The target was a DUF4393 domain-containing protein from Bacteroidota.

Target sequence: MNKESETELISLSTNLGEAALDSLLKDGLFKDIPVIGSLLSIGKLTKSVCDILLLKRILIFINELHIKDQRDIDELKEKYFKDEDFQEIGSKILFLLERADDAKKIGWQAKLFRIYLDGKISKSKYMRLSSLIANSFAPDAEQISIFLNKKSITSNNGRIDHYVLEHLFSIGLISNAGFDGGDAAGNNSGVIYQLNDFGKIFLYQVLRSQNSPN

Starting binder: MKKLSKKEKKKIEKELEKLSFKLLKQAAKFAYFSMDNEGDSSEEVREKFKEMGEELKFLAAQYKKLKKKLQ

Co-folded model of the target and the binder:
């Protein structure tokens, strides 16, 4: 084994944080948290070093559920395991977590999952919106906040680039509501965009709830 | 020889619960940092990884030590 191979192996084996997570996983620490335990079982995260990468994403997901105490754990357990489709939901969550290209999306997926478990949206809406979020470019998706307390935004609005609106439209969070010629100077002209039902859920229930820093 | 009373066992279980939530939060902080800095090999990032890893190792050791008292 050459020096480069030894350095690479030492680097991989000396990651202190990952070794600690692996130790805690194998000691069963995380299995007592019901959603984590379910996801660990579905993902078979007891097998290899690759399991740590997915474990990290599961931990981000669970942390964003804002579990404060044992009561929250018990409530989450009851809601999740009473859902007849919990294995399908868990598999979808793992799929979304594995493919997340931005940590913010993991937080958004967690909040949406909580909204679903609380009965605020149907399974059909949960399954669709979770996929729309997964397809998003997170920096553009965040700018949907320009619609806060507004009925519409035109493509030449002066505040947000048109390509951001095109992205939100293409992933299915806003809809085309016609065309506006603008004022005499041409301000606020172009395609009229409005939040659709999924855009409203995303802005008002997912993004706004993430204002809690703790 | 030395048996834990019911009250002593419940106290330790409560401490484990608090430590579990602290561990979960710290593990998530590590995971966030890891994802945000994937591929970054700068000295600053490596030092932060070491700091977070040492904190996780410390908390993990405390958890294991406390859990052994229930055995």
């Amino acid at each position: 084994m050459n020096k480069e191979s030894e350095t690479e192996l030492i680097s991989l084996s000396t990651n202190l944080g990952e070794a600690a997570l692996d130790s805690l996983l194998k000691d069963g620490l995380f299995k007592d948290i019901p959603v984590i335990g379910s996801l660990l079982s579905i993902g078979k995260l007891t097998k290899s070093v690759c399991d740590i990468l997915l474990l990290k994403r599961i931990l981000i997901f669970i942390n964003e559920l804002h579990i404060k105490d044992q009561r929250d754990i018990d409530e989450l357990k009851e809601k999740y395991f009473k859902d007849e489709d919990f294995q399908e939901i868990g598999s979808k969550i793992l799929f979304l977590l594995e493919r997340a290209d931005d940590a913010k999306k993991i937080g958004w997926q967690a909040k949406l999952f909580r909204i679903y478990l609380d009965g605020k949206i149907s399974k059909s809406k949960y399954m669709r919106l979770s996929s729309l979020i997964a397809n998003s470019f997170a920096p553009d998706a965040e700018q949907i906040s320009i619609f806060l307390n507004k009925k519409s935004i035109t493509s030449n609005n002066g505040r947000i680039d048109h390509y951001v609106l095109e992205h939100l439209f293409s992933i299915g969070l806003i809809s085309n509501a016609g065309f506006d010629g603008g004022d005499a100077a041409g301000n606020n002209s172009g395609v009229i965009y409005q939040l659709n039902d999924f855009g409203k859920i995303f802005l008002y229930q997912v993004l706004r709830s993430q204002n809690s820093p703790n | 020889m030395k048996k834990l009373s019911k009250k002593e066992k419940k106290k330790i279980e409560k401490e484990l619960e608090k430590l579990s939530f602290k561990l979960l939060k710290q593990a998530a902080k590590f995971a966030y940092f890891s994802m945000d800095n994937e591929g970054d090999s700068s000295e600053e990032v490596r030092e932060k990884f070491k700091e977070m890893g040492e904190e996780l190792k410390f908390l993990a050791a405390q958890y294991k030590k406390l859990k052994k008292k229930l055995q």

All structures and binding outcomes here are computed predictions, with no affinity measurements behind them.

## Variant 1

K29->E + F49->L changed one residue in each of the binder's two helices, neither in lasting contact with the target. The variant was expected to be a stronger binder and became the template. The new side chains also stayed clear of the target, so contacts did not explain the gain.

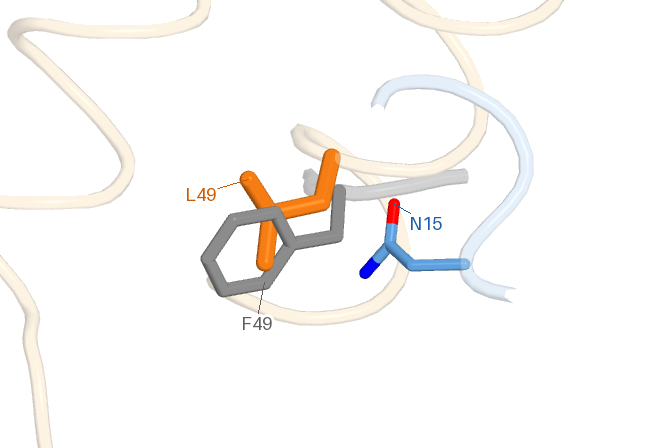
F49->L near target N15, with the old side chain gray, the new one orange and the target blue. Each close-up shows one of several predicted models, with close polar atoms joined by dashes; the text counts only contacts that most of the models share.

## Variant 2

F21->L + L23->Q altered the first helix, where F21 lay against target I67, D69, Q70 and I73, and L23 against target L24 and L29. Weaker binding was predicted. The new leucine reached only target D69, and the glutamine only target L24. Reduced hydrophobic cover may have contributed, though the mutations could not be separated.

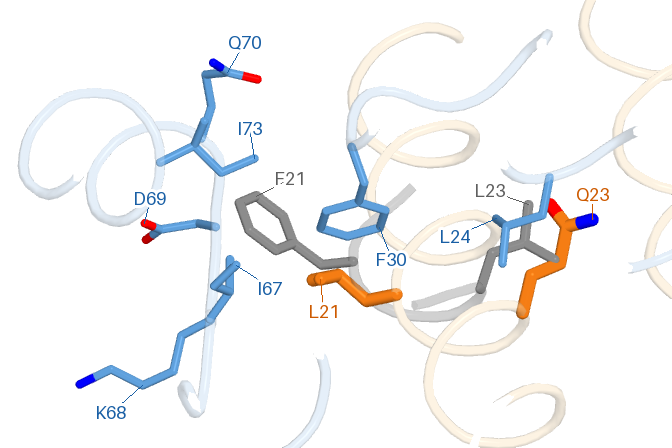
F21->L + L23->Q with target L24, F30, I67, D69, Q70 and I73.

## Variant 3

In A28->L + M35->L, the alanine had faced target L59 and N63, while the methionine had extended among target R57, I60, D102, A103 and I106. This pair was expected to bind more weakly. Binder L28 added target I60, but L35 traded all of methionine's partners for target K56. A shorter, branched side chain probably could not follow methionine's path, and bulk at 28 may also have hurt.

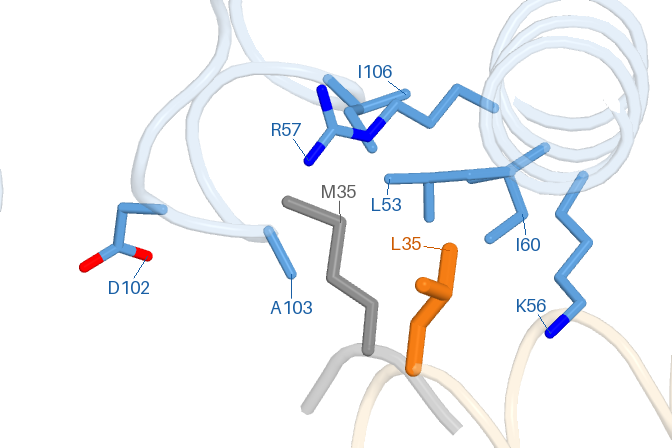
M35->L with target K56, R57, I60, D102, A103 and I106.

## Variant 4

A28->L + A31->E enlarged two first-helix alanines, the former beside target L59 and N63 and the latter against target K56 and I60. The prediction was a much weaker binder. Binder E31 formed a salt bridge with target K56, but binder S34 lost its hydrogen bond to that lysine, and binder Y32 left target I60 and A103. The larger residues likely disturbed a close fit that one charge pair could not restore.

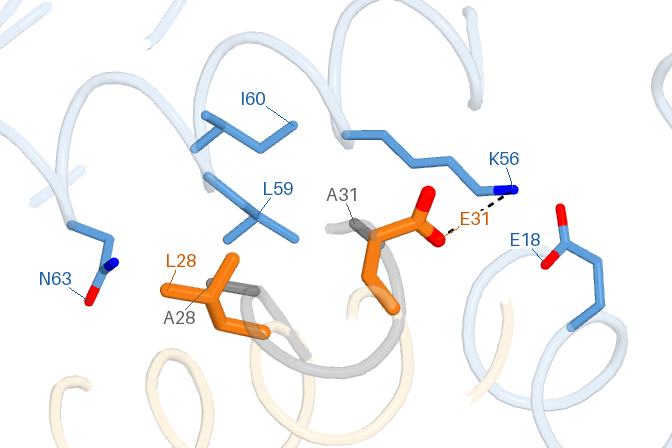
A28->L + A31->E with target E18, K56, L59, I60 and N63.

## Variant 5

A31->P + K50->R replaced the alanine against target K56 and I60, and a second-helix lysine that grazed target L16. Predicted binding fell sharply. Binder R50 settled against target L16, but P31 kept only target I60, and binder S34 and M35 lost target K56 and R57, respectively. Proline lacks the backbone hydrogen that a helix needs, so local distortion was a plausible cause.

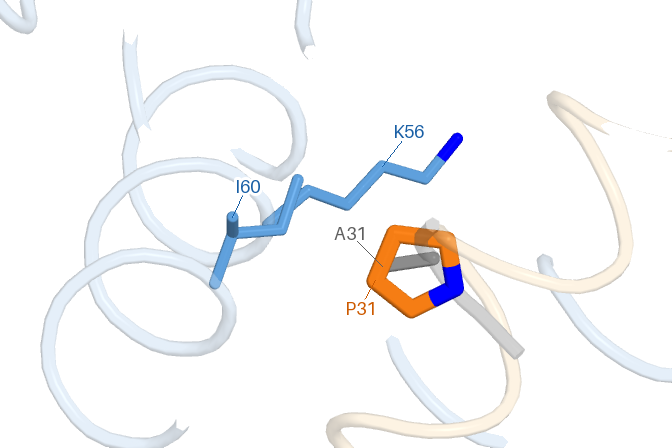
A31->P with target K56 and I60.

## Variant 6

This variant combined A27->I + F30->L + A31->Y + Y63->F. Binder A27 had lightly brushed target L21 and L59, and F30 had rested on target G17, E18, L21 and K56. Binder A31 had met target K56 and I60, and Y63 target L29. A far weaker binder was expected, and its placement on the target was unreliable. Crowding at the two former alanines was one possible reason.

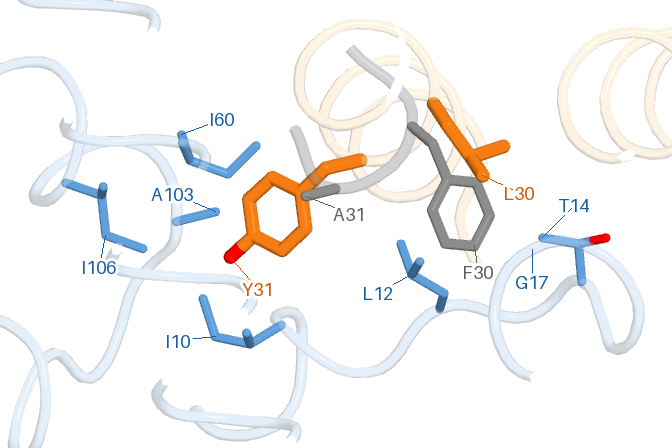
F30->L + A31->Y with target I10, L12, T14, G17, I60, A103 and I106.

## Variant 7

F21->L + F30->W exchanged the ring beside target I67, D69, Q70 and I73 and the ring over target G17, E18, L21 and K56. The variant was predicted to bind less well. Tryptophan kept the same partners, whereas leucine retained only target D69 and I73, and binder E17 lost its hydrogen bond to the target Q70 backbone. Either looser packing at 21 or an awkward fit of the larger ring could have been responsible.

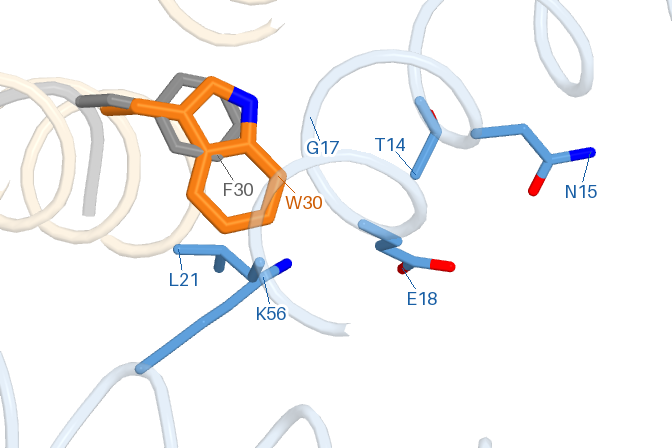
F30->W with target T14, N15, G17, E18, L21 and K56.

## Variant 8

L24->P + F30->D replaced the binder leucine touching target F30 and I33, and the phenylalanine covering target G17, E18, L21 and K56. Binding was expected to be much weaker. The proline touched target I33, V35 and I36, but the aspartate had no persistent partner. It put a negative charge where a ring had lain beside acidic target E18, while proline probably strained the helix.

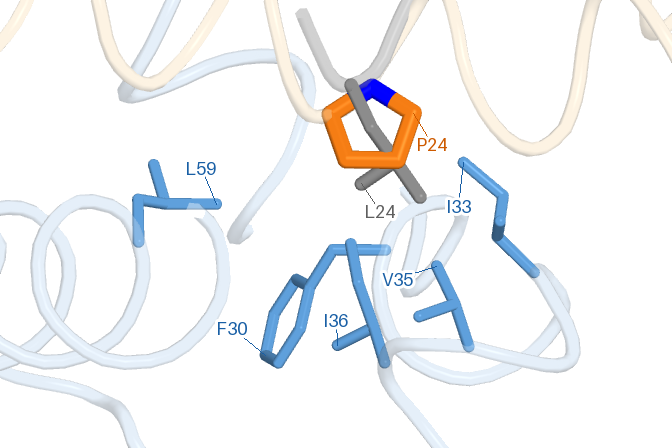
L24->P with target F30, I33, V35, I36 and L59.

## Variant 9

F21->S + K64->P removed the ring against target I67, D69, Q70 and I73, and a lysine late in the second helix that skimmed target D27. Predicted binding was about the same, and the template stayed. Serine made no lasting contact, while proline met target L29 and binder L56 gained target A20. Either these gains compensated or F21 mattered less than its contacts suggested, a caution against blaming it alone in variants 2 and 7.

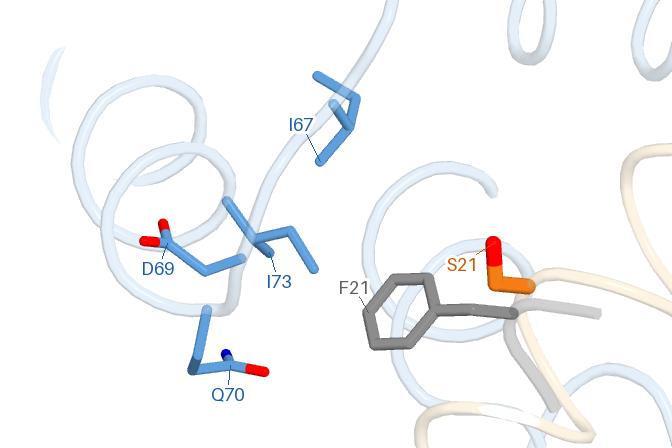
F21->S with target I67, D69, Q70 and I73.

## Variant 10

A28->W + F30->H changed the alanine facing target L59 and N63 and the phenylalanine on target G17, E18, L21 and K56. The result was expected to be a far weaker binder, and its binding position was uncertain. Tryptophan may have been too large for the space at 28, and histidine too polar to replace phenylalanine.

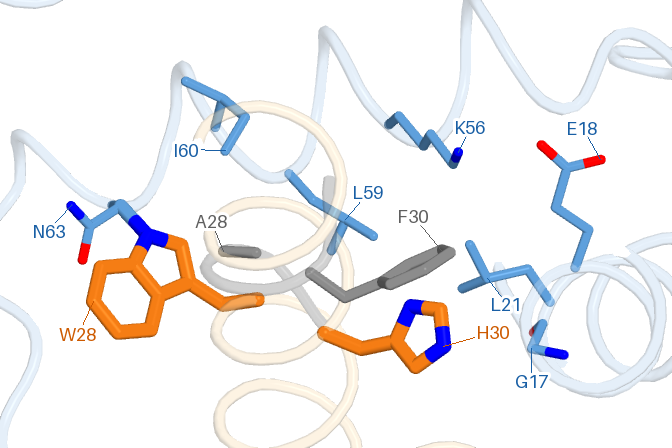
A28->W + F30->H with target G17, E18, L21, K56, L59, I60 and N63.

## Variant 11

A28->Y + Y63->L changed the alanine next to target L59 and N63 and the second-helix tyrosine on target L29. A large drop in binding was predicted. Binder L63 preserved its contact, but Y28 kept only target N63. Binder Y32 and M35 both lost target A103, and M35 also lost target D102, suggesting that the new ring propped this end of the helix away.

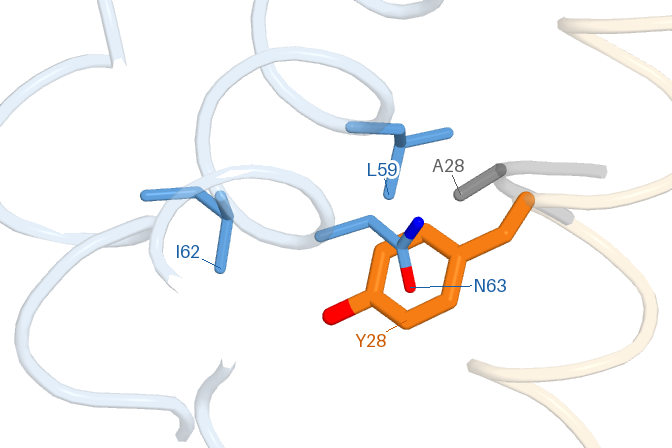
A28->Y with target L59, I62 and N63.

## Variant 12

A27->V + A31->P altered alanines a helical turn apart, one just reaching target L21 and L59, the other against target K56 and I60. The variant was expected to bind far more weakly, and no dependable complex emerged. Valine favors helices less than alanine does and proline interrupts them, so the binding face may have lost its shape.

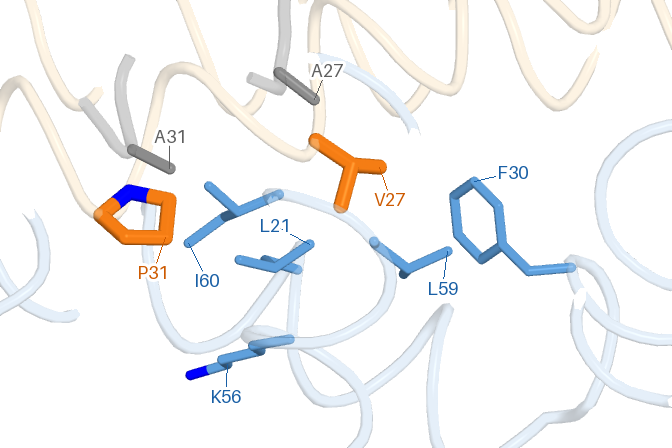
A27->V + A31->P with target L21, F30, K56, L59 and I60.

## Variant 13

E17->D + A31->L shortened the glutamate hydrogen-bonded to the target Q70 backbone and enlarged the alanine against target K56 and I60. The expectation was a weaker binder. The binder shifted, and its D17 bonded to target Q70 and formed a salt bridge with target K77, but sat near like-charged target D74. Binder L31 added target L21 and L59, while binder A28 lost target L59 and Y32 lost target A103. Leucine seemed to gain contacts by displacing its neighbors.

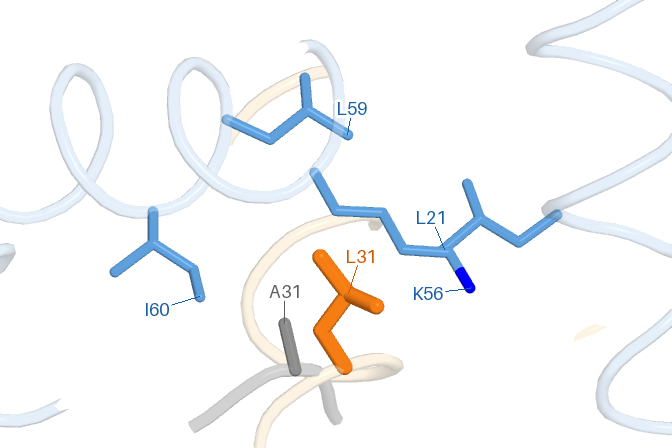
A31->L with target L21, K56, L59 and I60.

## Variant 14

A28->G + Y32->E removed the methyl group facing target L59 and N63 and the ring lying on target I60 and A103. Binding was predicted to weaken. Glycine only grazed the target, and glutamate kept target I60 but lost A103 and approached acidic target E64. Charge repulsion and the missing ring probably outweighed a new salt bridge between binder K67 and target D32.

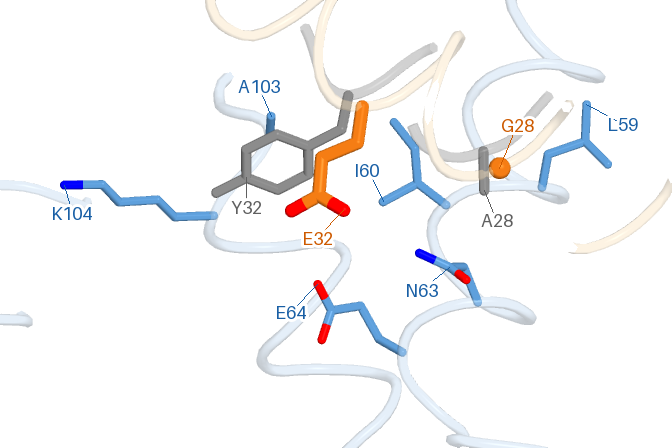
A28->G + Y32->E with target L59, I60, N63, E64, A103 and K104.

## Variant 15

L23->V + A28->F + F30->L + A60->L spanned both helices. Binder L23 had touched target L24 and L29, and A28 target L59 and N63. Binder F30 had covered target G17, E18, L21 and K56, and A60 had met target L24. This combination was expected to be a much weaker binder. It docked differently, with binder F28 against target I62, L65 and Y80, and binder L60 against target C50, L54, L55 and I58. The enlarged residues may no longer have fitted the original site.

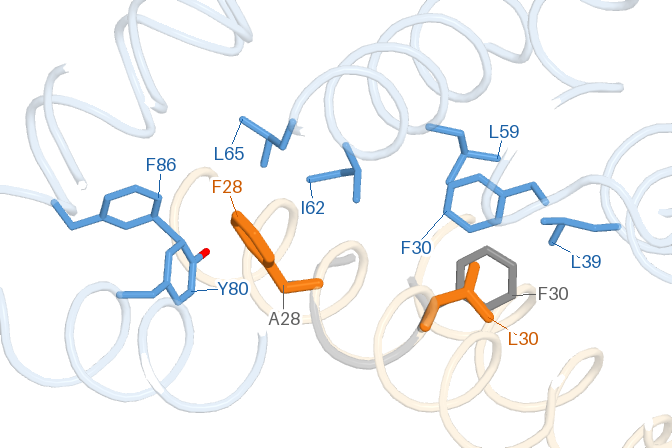
A28->F + F30->L, with the old binder overlaid on the new pose, among target F30, L59, I62, L65 and Y80.

## Variant 16

F21->Y + A31->E added a hydroxyl to the ring beside target I67, D69, Q70 and I73, and a charge at the position facing target K56 and I60. Far weaker binding was predicted. Tyrosine kept only a slight contact with target I67. As in variant 4, glutamate paired with target K56 while binder S34 lost its bond there, and here it also lay near target E18. Position 31 appeared poorly suited to an acid, although tyrosine could have shared the blame.

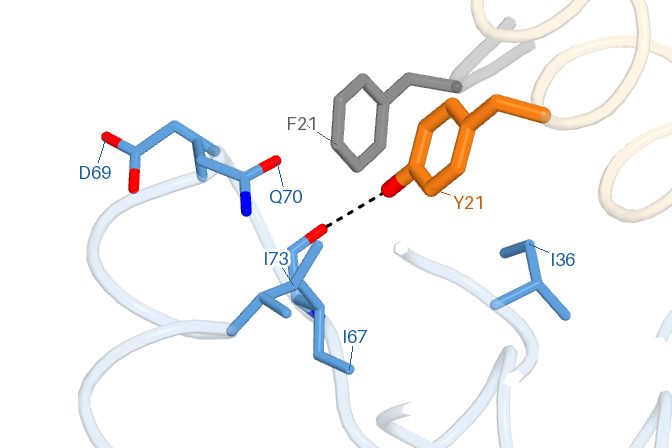
F21->Y with target I36, I67, D69, Q70 and I73.

## Variant 17

A28->G + Y32->F trimmed the alanine beside target L59 and N63 and took the hydroxyl off the ring on target I60 and A103. Expected to be a stronger binder, this variant became the template. Phenylalanine kept both partners and added target K104, which also formed a salt bridge with binder D36, although binder S34 lost its bond to target K56. Variant 14 differed only at 32, so the predictions preferred phenylalanine to glutamate there, probably for its uncharged, nonpolar surface. Glycine's own contribution remained unknown.

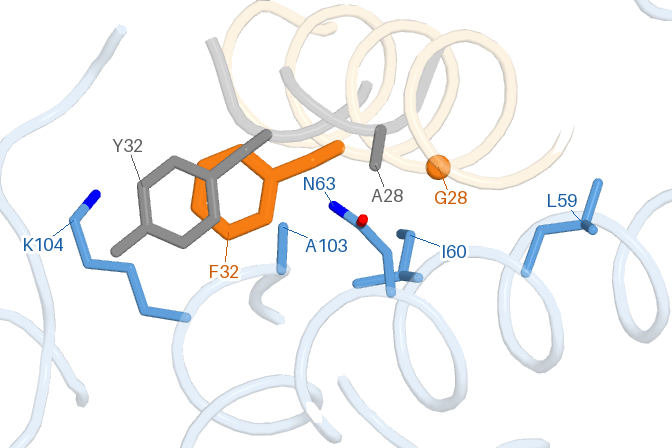
A28->G + Y32->F with target L59, I60, N63, A103 and K104.

## Variant 18

L23->A + K50->Y + E55->K + K57->A was made on the new template. There, binder L23 touched target F30 and I33, K50 grazed target S13 and G17, E55 had no regular partner, and K57 met target A20. Predicted binding improved, and all four mutations were kept. Binder Y50 and A57 both lay against target L16, while K55 remained free. Binder A23 only brushed the target, but binder L24 took over target F30 and I33, and binder S20 met target L29. Better nonpolar cover of target L16 may have helped, though no mutation was tested alone.

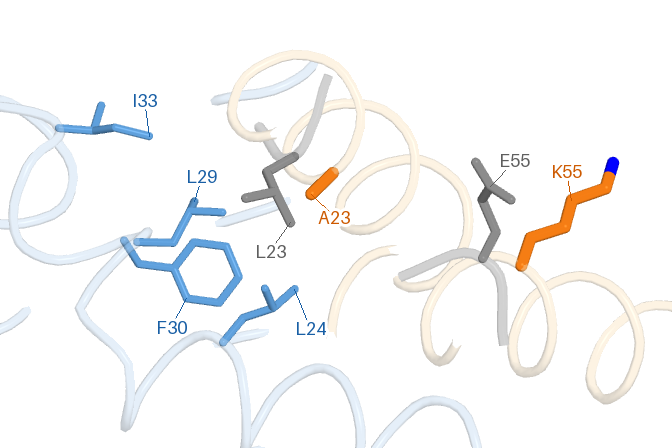
L23->A + E55->K, shown with target L24, L29, F30 and I33.

## What the predictions favored

The best design combined variants 1, 17 and 18. It was expected to be a far stronger binder than the start, and its interface was modelled with confidence.

Final binder: MKKLSKKEKKKIEKELEKLSFKALKQAGEFAFFSMDNEGDSSEEVREKLYEMGEKLAFLAAQYKKLKKKLQ

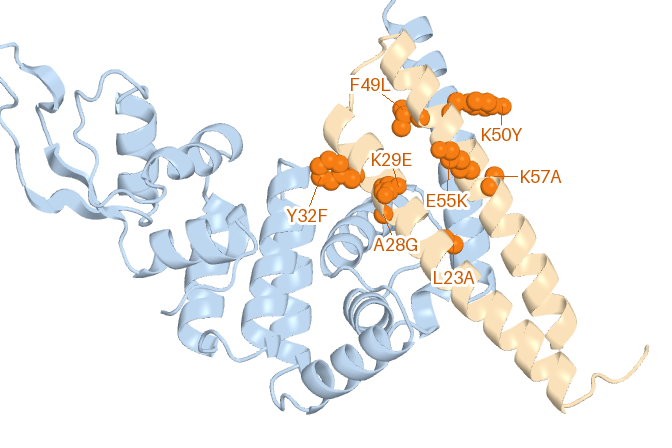
The whole final complex, with the target pale blue, the binder pale orange and side chains that differ from the start as orange spheres.

The predictions favored an unbroken first helix with small residues at binder 28 and 31, close to target K56, L59, I60 and N63. Around them, they favored binder F30 over target G17, E18 and L21, F32 on target I60, A103 and K104, and a long, flexible M35 reaching target R57, D102 and I106. Binder L24 covered target F30, I33 and I62. Binder F21 covered the patch from target I67 to I73, although one variant lost it without predicted cost.

On the second helix, the favored design placed Y50 and A57 against target L16, L56 and A60 against target A20, Y63 against target L24 and L29, and K64 in a salt bridge with target D27.

Since mutations always came in groups, these preferences were inferences. The predictions argued against bulk at binder 28 or 31, replacing binder F30, acids at 30 to 32, and proline in the middle of the first helix, even when a mutation added contacts or a salt bridge.